# Design review: a minibinder for Pseudomonas RspF

The target was RspF, a type III secretion protein from Pseudomonas. Its binding site was a long, mostly helical surface, with methionine, valine and phenylalanine side chains interspersed with polar ones.

Target sequence: MSSTDAVQRRLDTYFQRATDNVNDAAMNAADTQSLDDMHAFVTSMNGMSVAVNAATQQTTAHHNLAKAIIDAMP

Starting binder, 72 residues: MSDDEKFEADEAELNELAAEFNRVAEKIMDVLEEIEKNDDDPDKLGKPKELIVEAFKIFVKMRKTYKEILNQ

Backbone model:
Amino acid sequence: MSSTDAVQRRLDTYFQRATDNVNDAAMNAADTQSLDDMHAFVTSMNGMSVAVNAATQQTTAHHNLAKAIIDAMP
Amino acid sequence: MSDDEKFEADEAELNELAAEFNRVAEKIMDVLEEIEKNDDDPDKLGKPKELIVEAFKIFVKMRKTYKEILNQ
């Protein structure tokens, strides 16, 4: 397993956890209809945004490395 | 469309969805702060509920777009 594969798996796990948190927070807000749970939903949205940014930085880095290798080939 | 062009298009779409998601998050925060300042009346949560539905629709698209990037 390459080091970039291990990083990608960790970021995929982090992304999945962030999506689970959004799902859970949405269910809680819908169920209780409370201001506290709506604030928690916004917190989950912020976590999701961070997870997306981290994941795309990694996929961009991996893509750029793969492109450089392909461009160097005859 | 080349693989580079497809990747760049999918990444641009995900970034646009994330920006839209953040704008909706800011709207929800503003509405919740207004409700708390004027009165803590839970029956007046119709507008933030509509915004949460909007946010969730964007979230679903973000998940789908990210999975499409990973499958490339």

Every complex described here was modeled, and every binding outcome was predicted from those models rather than measured.

The binder laid two helices along the site. In the middle, its Phe21, Ile28, Ala55 and Phe59 met a hydrophobic patch that included target Phe41, Met45 and Met48. Toward opposite ends, binder Asp4 reached target His63 and Lys67, and binder Glu36 reached target His39. Each trial mutated the parent, meaning the best design up to that point.

## Trial 1: N22T and E36I

With N22T and E36I, the binder was predicted to bind far more weakly than the parent, and neither mutation was kept. On the first helix, binder Thr22 preserved the hydrogen bond that asparagine had made to target Ser49. Binder Ile36 could not reproduce glutamate's hydrogen bond to target His39 and only grazed target Leu35. Binder Leu32 also lost that histidine, so a loosening of this end may have contributed.

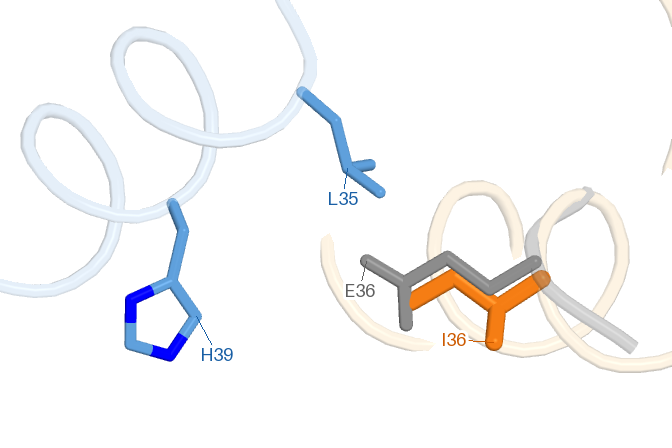
E36I with target Leu35 and His39, showing the old side chain in gray, the new one in orange and target residues in blue. The close-ups each come from a single predicted structure, whose polar contacts are dashed; a bond that most other predictions lack is treated as absent in the text.

## Trial 2: N22T and A55L

The N22T, A55L variant gave a large loss in predicted affinity and was dropped. It could not be placed reliably on the target, leaving its contacts unknown. In the parent, Ala55 on the second helix sat against target Phe41 and Met45. Leucine may have crowded that spot, although its effect could not be separated from threonine's.

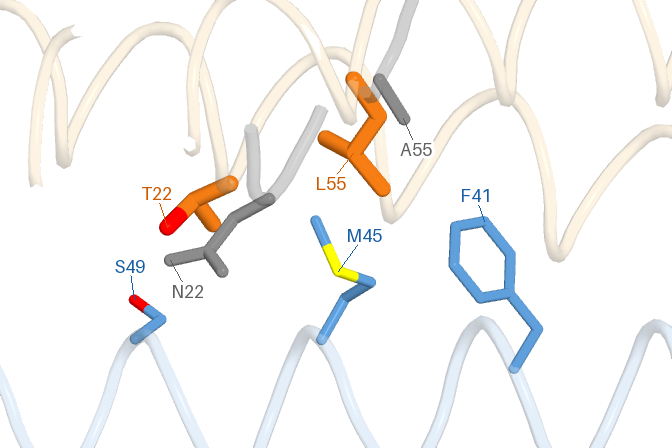
A55L and N22T with target Phe41, Met45 and Ser49.

## Trial 3: N22D and Y66H

The modeled interaction of the N22D, Y66H variant gained strength over the parent. Binder Asp22 kept the hydrogen bond to target Ser49, and its charged carboxylate may have been a better acceptor for that hydroxyl. Binder His66 stayed against target Phe15 but gave up tyrosine's hydrogen bonds to target Gln8 and Asp12 and its contact with target Ala55. The contacts alone did not explain the gain. Both mutations were carried forward.

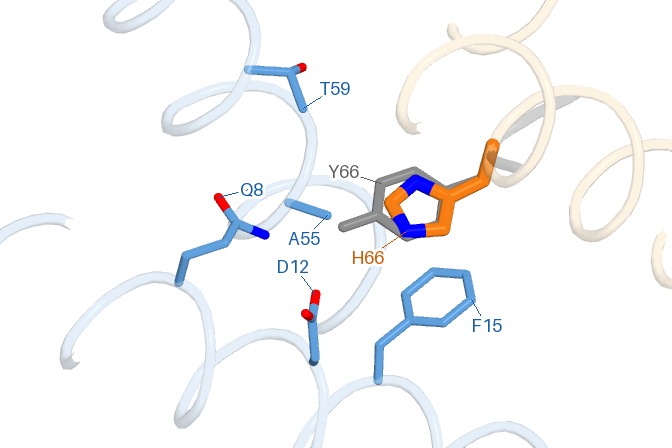
Y66H with target Gln8, Asp12, Phe15, Ala55 and Thr59.

## Trial 4: F7N and L14F

F7N with L14F, set against the parent, left a large advantage in predicted binding to the parent. Binder Phe7 had covered target Thr59, Thr60 and His63, whereas the smaller, polar Asn7 found no lasting partner. Nearby, binder Asp4 lost target His63 and Lys67, and binder Glu11 lost its hydrogen bond to target Thr59. Binder Phe14 kept target Val52 and added target Phe15, apparently too little to compensate.

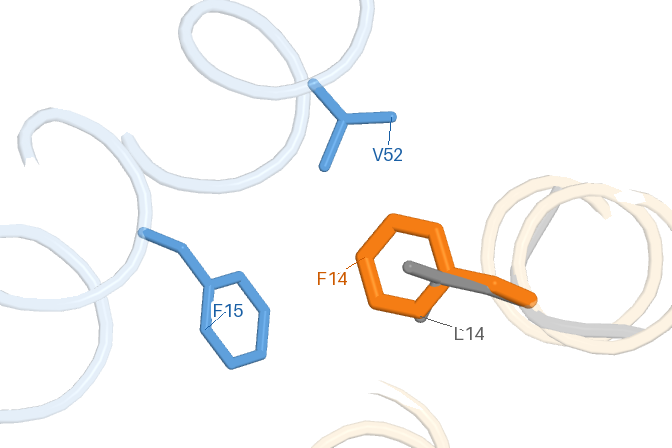
L14F with target Phe15 and Val52, the old binder superimposed on the new pose.

## Trial 5: F21V and M29F

Under F21V and M29F, predicted affinity went down sharply, and no dependable complex emerged. Binder Phe21 had spanned target Met45 and Met48, while binder Met29 had rested on target His39 and Val42. Shortening the first side chain and making the second bulky and rigid could each have spoiled the fit. The parent was retained.

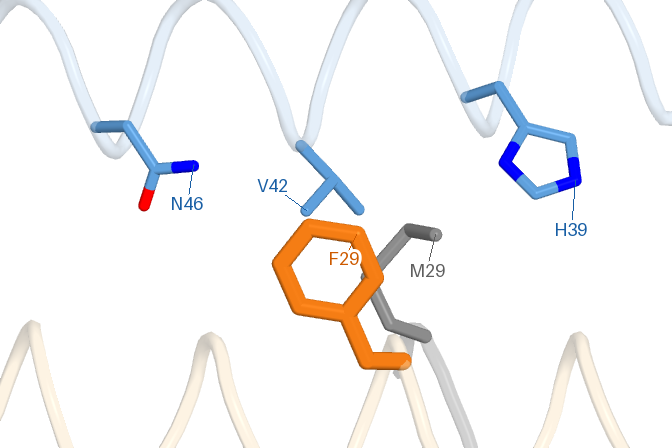
M29F with target His39, Val42 and Asn46.

## Trial 6: D22P and E36Q

The D22P, E36Q mutant was expected to bind less avidly than the parent and was set aside. The hydrogen bonds from binder Asp22 to target Ser49 and from binder Glu36 to target His39 both faded to marginal contacts, and binder Ile28 left target Phe41. Proline offered no side-chain acceptor and may also have strained the first helix.

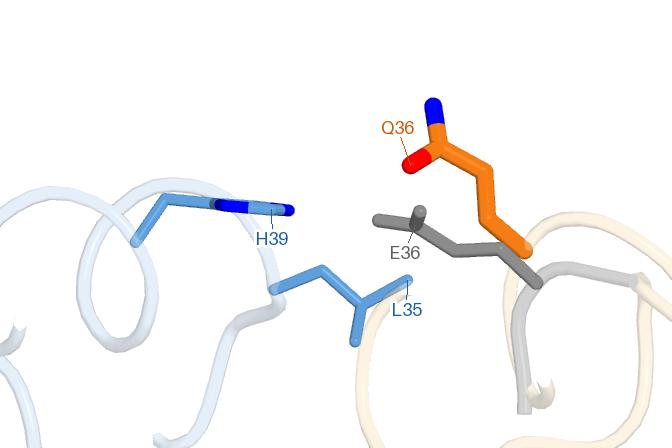
E36Q with target Leu35 and His39.

## Trial 7: F21Y and E36I

This trial evaluated F21Y with E36I, and the binder was predicted to bind far more weakly than the parent. Its placement was too uncertain to read contacts from. Tyrosine may have pushed a hydroxyl into the nonpolar surroundings of target Met45 and Met48, but E36I, which removed a polar partner of target His39, had already been part of one large loss.

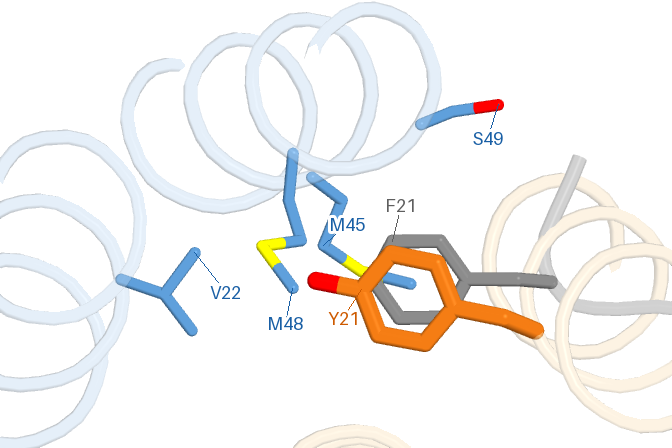
F21Y with target Val22, Met45, Met48 and Ser49.

## Trial 8: F7V, E36V and F59M

The F7V, E36V, F59M variant showed a large predicted affinity loss, with no trustworthy binding geometry. On the second helix, binder Phe59 had bridged target Thr19, Val22, Asn23 and Met48, a broad surface that methionine might cover less well. The valines also removed the binder's ring beside target His63 and its carboxylate beside target His39, so the cause remained open.

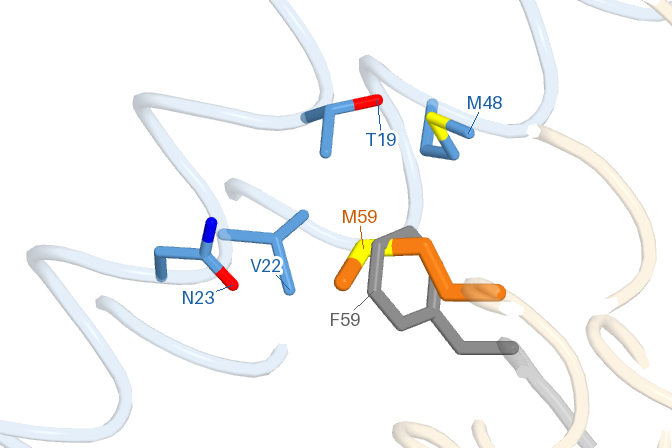
F59M with target Thr19, Val22, Asn23 and Met48.

## Trial 9: F21V, E36D and R63V

The computed interaction of the F21V, E36D, R63V variant lost much strength against the parent. Binder Val21 reached target Met45 but no longer Met48. Binder Asp36 lacked the hydrogen bond to target His39, and binder Val63 only brushed target Thr19, where arginine had packed. Binder Ala25 and Ala55 also lost target Met45, and binder Ile28 lost target Phe41. Despite new contacts elsewhere, the shorter side chains probably left the center underfilled.

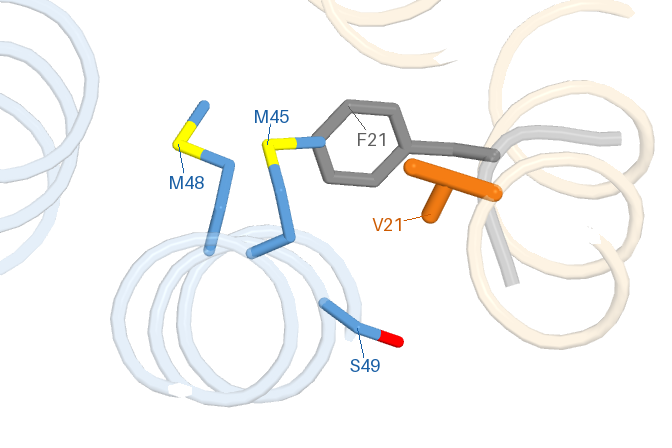
F21V with target Met45, Met48 and Ser49.

## Trial 10: L14N, D22G and I28K

Between the L14N, D22G, I28K variant and the parent, predicted binding heavily favored the parent. The variant had no well-defined bound position. Binder Leu14 had met target Val52, and binder Ile28 had met target Phe41, Val42 and Met45, nonpolar surfaces likely to suit an amide or a charge poorly. Glycine also removed the side chain bonded to target Ser49 and may have destabilized the helix.

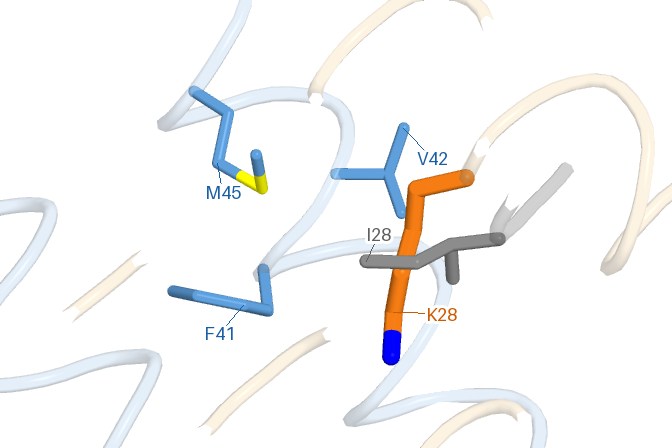
I28K with target Phe41, Val42 and Met45.

## Trial 11: D4Q and E11Q

Under D4Q and E11Q, predicted affinity held roughly steady, and the parent stayed. Binder Gln4 lost the salt bridge to target Lys67 but kept the hydrogen bond to target His63 and leaned against that residue. Binder Gln11 still bonded to target Thr59, though not Thr60. These charges seemed dispensable when the replacements could still form hydrogen bonds.

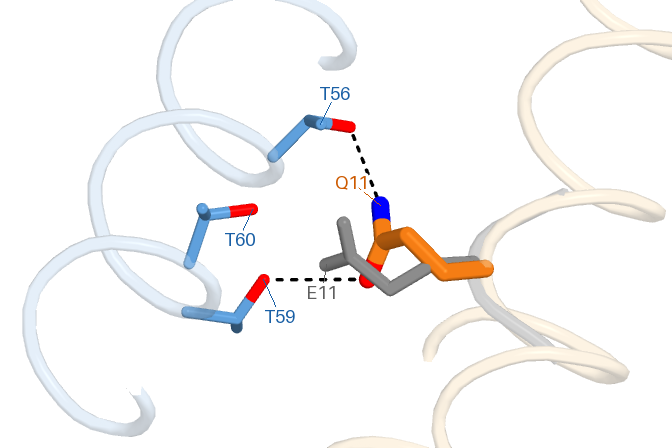
E11Q with target Thr56, Thr59 and Thr60.

## Trial 12: A18V, P48A and L70V

The A18V, P48A, L70V mutant was expected to bind more avidly than the parent, and it became the new parent. Binder Ala18 had scarcely reached target Val52, whereas valine packed against it, plausibly filling a hydrophobic gap. On the second helix, binder Ala48 had less contact with target Met38 than proline had, and binder Val70 gave up leucine's faint contacts. Binder Val18 offered the clearest explanation, but it was never tested alone.

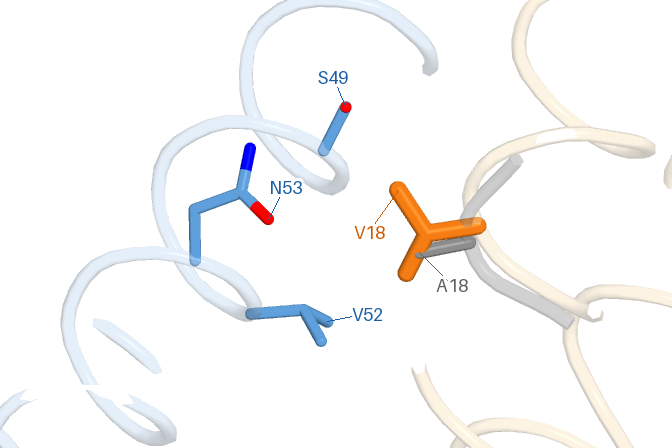
A18V with target Ser49, Val52 and Asn53.

## Trial 13: F7M, L32K and L45Y

With F7M, L32K and L45Y, the binder was predicted to bind more weakly than the parent. Binder Met7 kept target Thr59 but lost His63. Binder Lys32 and Tyr45 abandoned target Met38, which both leucines had contacted, for target Leu35 and Gln33 respectively. Hydrogen bonds from binder Glu36 to target His39 and binder Lys49 to target Gln33 also disappeared. Binder Ile35 and Ala48 picked up target Met38, apparently without offsetting these losses.

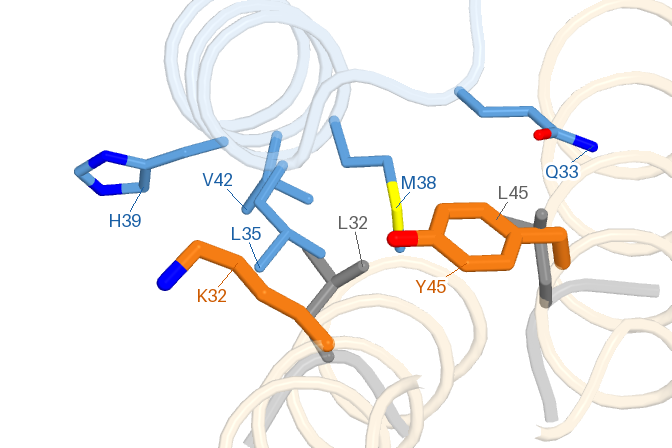
L32K and L45Y with target Gln33, Leu35, Met38, His39 and Val42.

## Trial 14: L14M and L32R

The L14M, L32R variant came out near parity in predicted affinity and was not adopted. Binder Met14 took over leucine's contact with target Val52. Binder Arg32 kept target Met38 and His39, probably through its aliphatic stem, and hydrogen-bonded to the backbone of target Leu35. The bonds from binder Glu36 and Lys49 were lost again, which suggested that they were minor or could be compensated for.

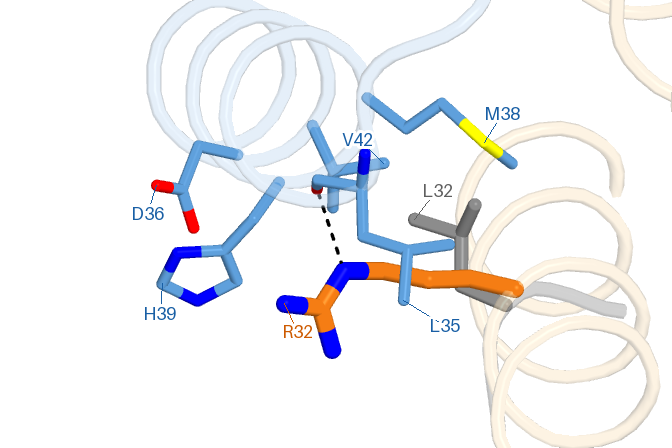
L32R with target Leu35, Asp36, Met38, His39 and Val42.

## Trial 15: E11V and R63L

The modeled interaction of the E11V, R63L variant gained strength over the parent. Binder Leu63 kept arginine's contact with target Thr19 and added target Phe15, a natural partner for an aliphatic side chain. Binder Val11 surrendered the hydrogen bond to target Thr60 and only skimmed the surface, while binder Phe7 settled onto that threonine and binder Asp4 packed against target Lys67. Better nonpolar packing was a plausible cause, though neither mutation was isolated. Both were carried forward.

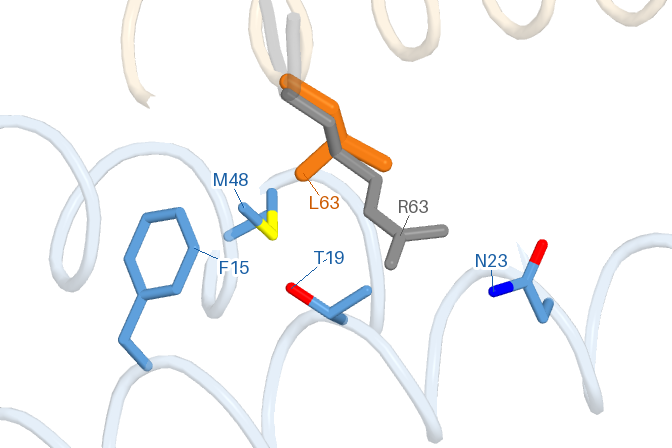
R63L with target Phe15, Thr19, Asn23 and Met48.

## Trial 16: A25M and A48E

A25M with A48E, compared with the parent, left the parent far ahead in predicted binding. No reliable arrangement of the complex was found. Binder Ala25 had fitted against target Met45, perhaps with no room for a longer side chain, and binder Glu48 would have brought a charge near nonpolar target Met38. Either could have been responsible.

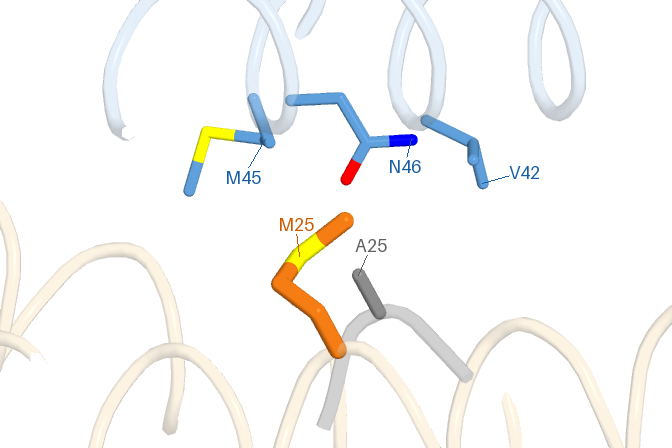
A25M with target Val42, Met45 and Asn46.

## Trial 17: I28L and A55F

Under I28L and A55F, computed affinity fell steeply, and the parent was kept. Binder Leu28 retained target Phe41 and Val42. Binder Phe55 kept alanine's partners and added target Val22 and Ala26. Elsewhere, binder Met29 lost target Val42, and binder Lys49 switched from target Gln33 to the backbone of target Ala30. The contacts did not explain so large a loss, though the ring may have distorted a close fit.

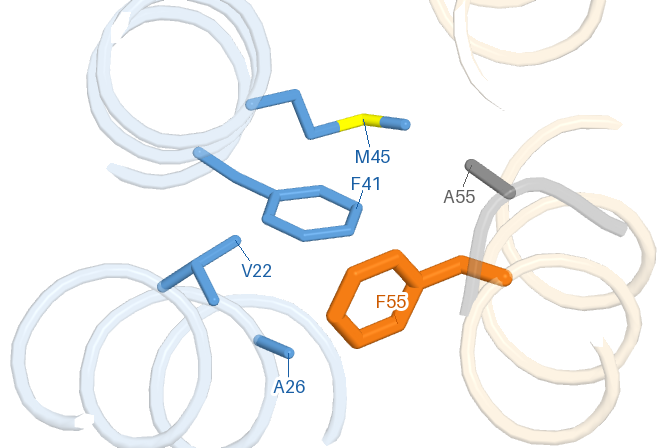
A55F with target Val22, Ala26, Phe41 and Met45.

## Trial 18: D4S and F59A

The D4S, F59A mutant was expected to bind far less avidly than the parent. Binder Ala59 held only target Met48, giving up target Thr19, Val22 and Asn23. Binder Ser4 still touched target Lys67 but lost the salt bridge, along with the hydrogen bond to target His63. Binder Phe56 and Met62 gained target Asn23 and Met48 respectively, but probably could not fill the space left by the ring.

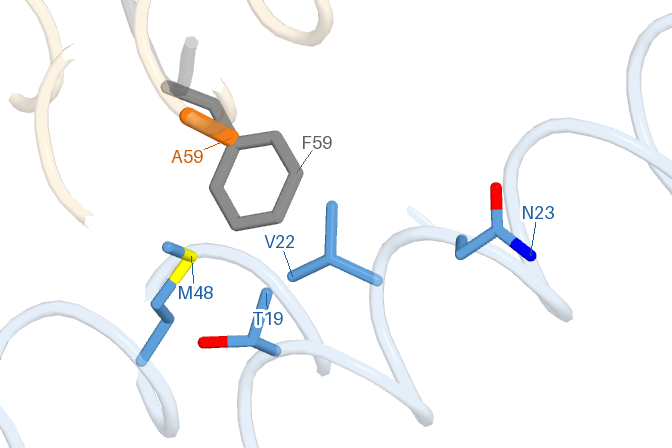
F59A with target Thr19, Val22, Asn23 and Met48.

## Trial 19: E36Y and A55W

This trial evaluated E36Y with A55W, and the binder was predicted to bind far more weakly than the parent. Its bound structure remained uncertain. Tryptophan probably demanded more room than target Phe41 and Met45 allowed, consistent with the leucine and phenylalanine variants at binder position 55. Replacing the glutamate beside target His39 with tyrosine may have added to the loss.

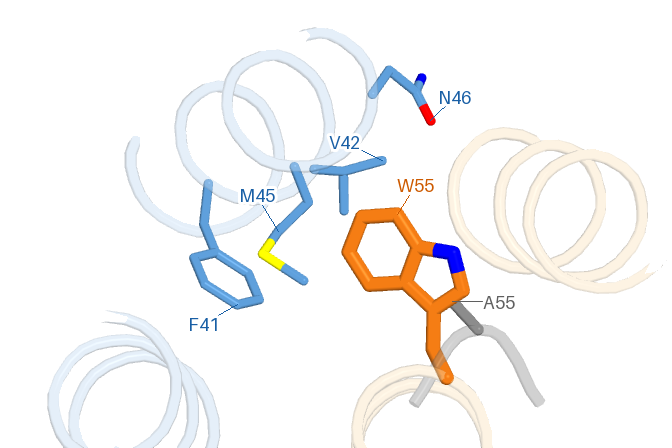
A55W with target Phe41, Val42, Met45 and Asn46.

## Final design: E11V, A18V, N22D, P48A, R63L, Y66H and L70V

The best design came from trial 15 and included the mutations of trials 3 and 12. It was predicted to bind far more strongly than the starting binder, and its interface was modeled with confidence.

Final sequence: MSDDEKFEADVAELNELVAEFDRVAEKIMDVLEEIEKNDDDPDKLGKAKELIVEAFKIFVKMLKTHKEIVNQ

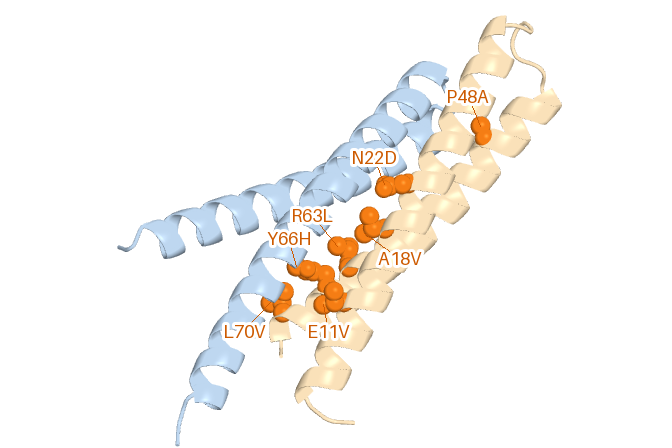
The whole final complex, with the target in pale blue, the binder in pale orange and side chains that differ from the start as orange spheres.

## What this target wanted from a binder

The predictions favored a long, closely fitted hydrophobic face, although mutations always came in groups and each positional preference was an inference. Phenylalanine suited binder position 7 against target Thr59, Thr60 and His63, position 21 against target Met45 and Met48, and position 59 against target Thr19, Val22, Asn23 and Met48. Every variant that replaced one of these rings fared worse.

Around the rings, the models favored aliphatic side chains: binder Leu14 and Val18 at target Val52, binder Ile28 at target Phe41 and Val42, and binder Leu63 at target Phe15. Binder positions 25 and 55, facing target Met45, did best as alanine.

Among polar residues, the predictions favored binder Asp22 at target Ser49 and binder Glu36 at target His39. Every variant replacing that glutamate lost ground, although its hydrogen bond once vanished at no clear net cost. There was more latitude at binder positions 4 and 11, which tolerated glutamine, and at 14 and 32, which tolerated methionine and arginine respectively.

The changes to avoid, on these predictions, were shrinking the phenylalanines, enlarging the alanines at binder positions 25 and 55, placing polar side chains at 14 or 28, and putting proline or glycine at 22.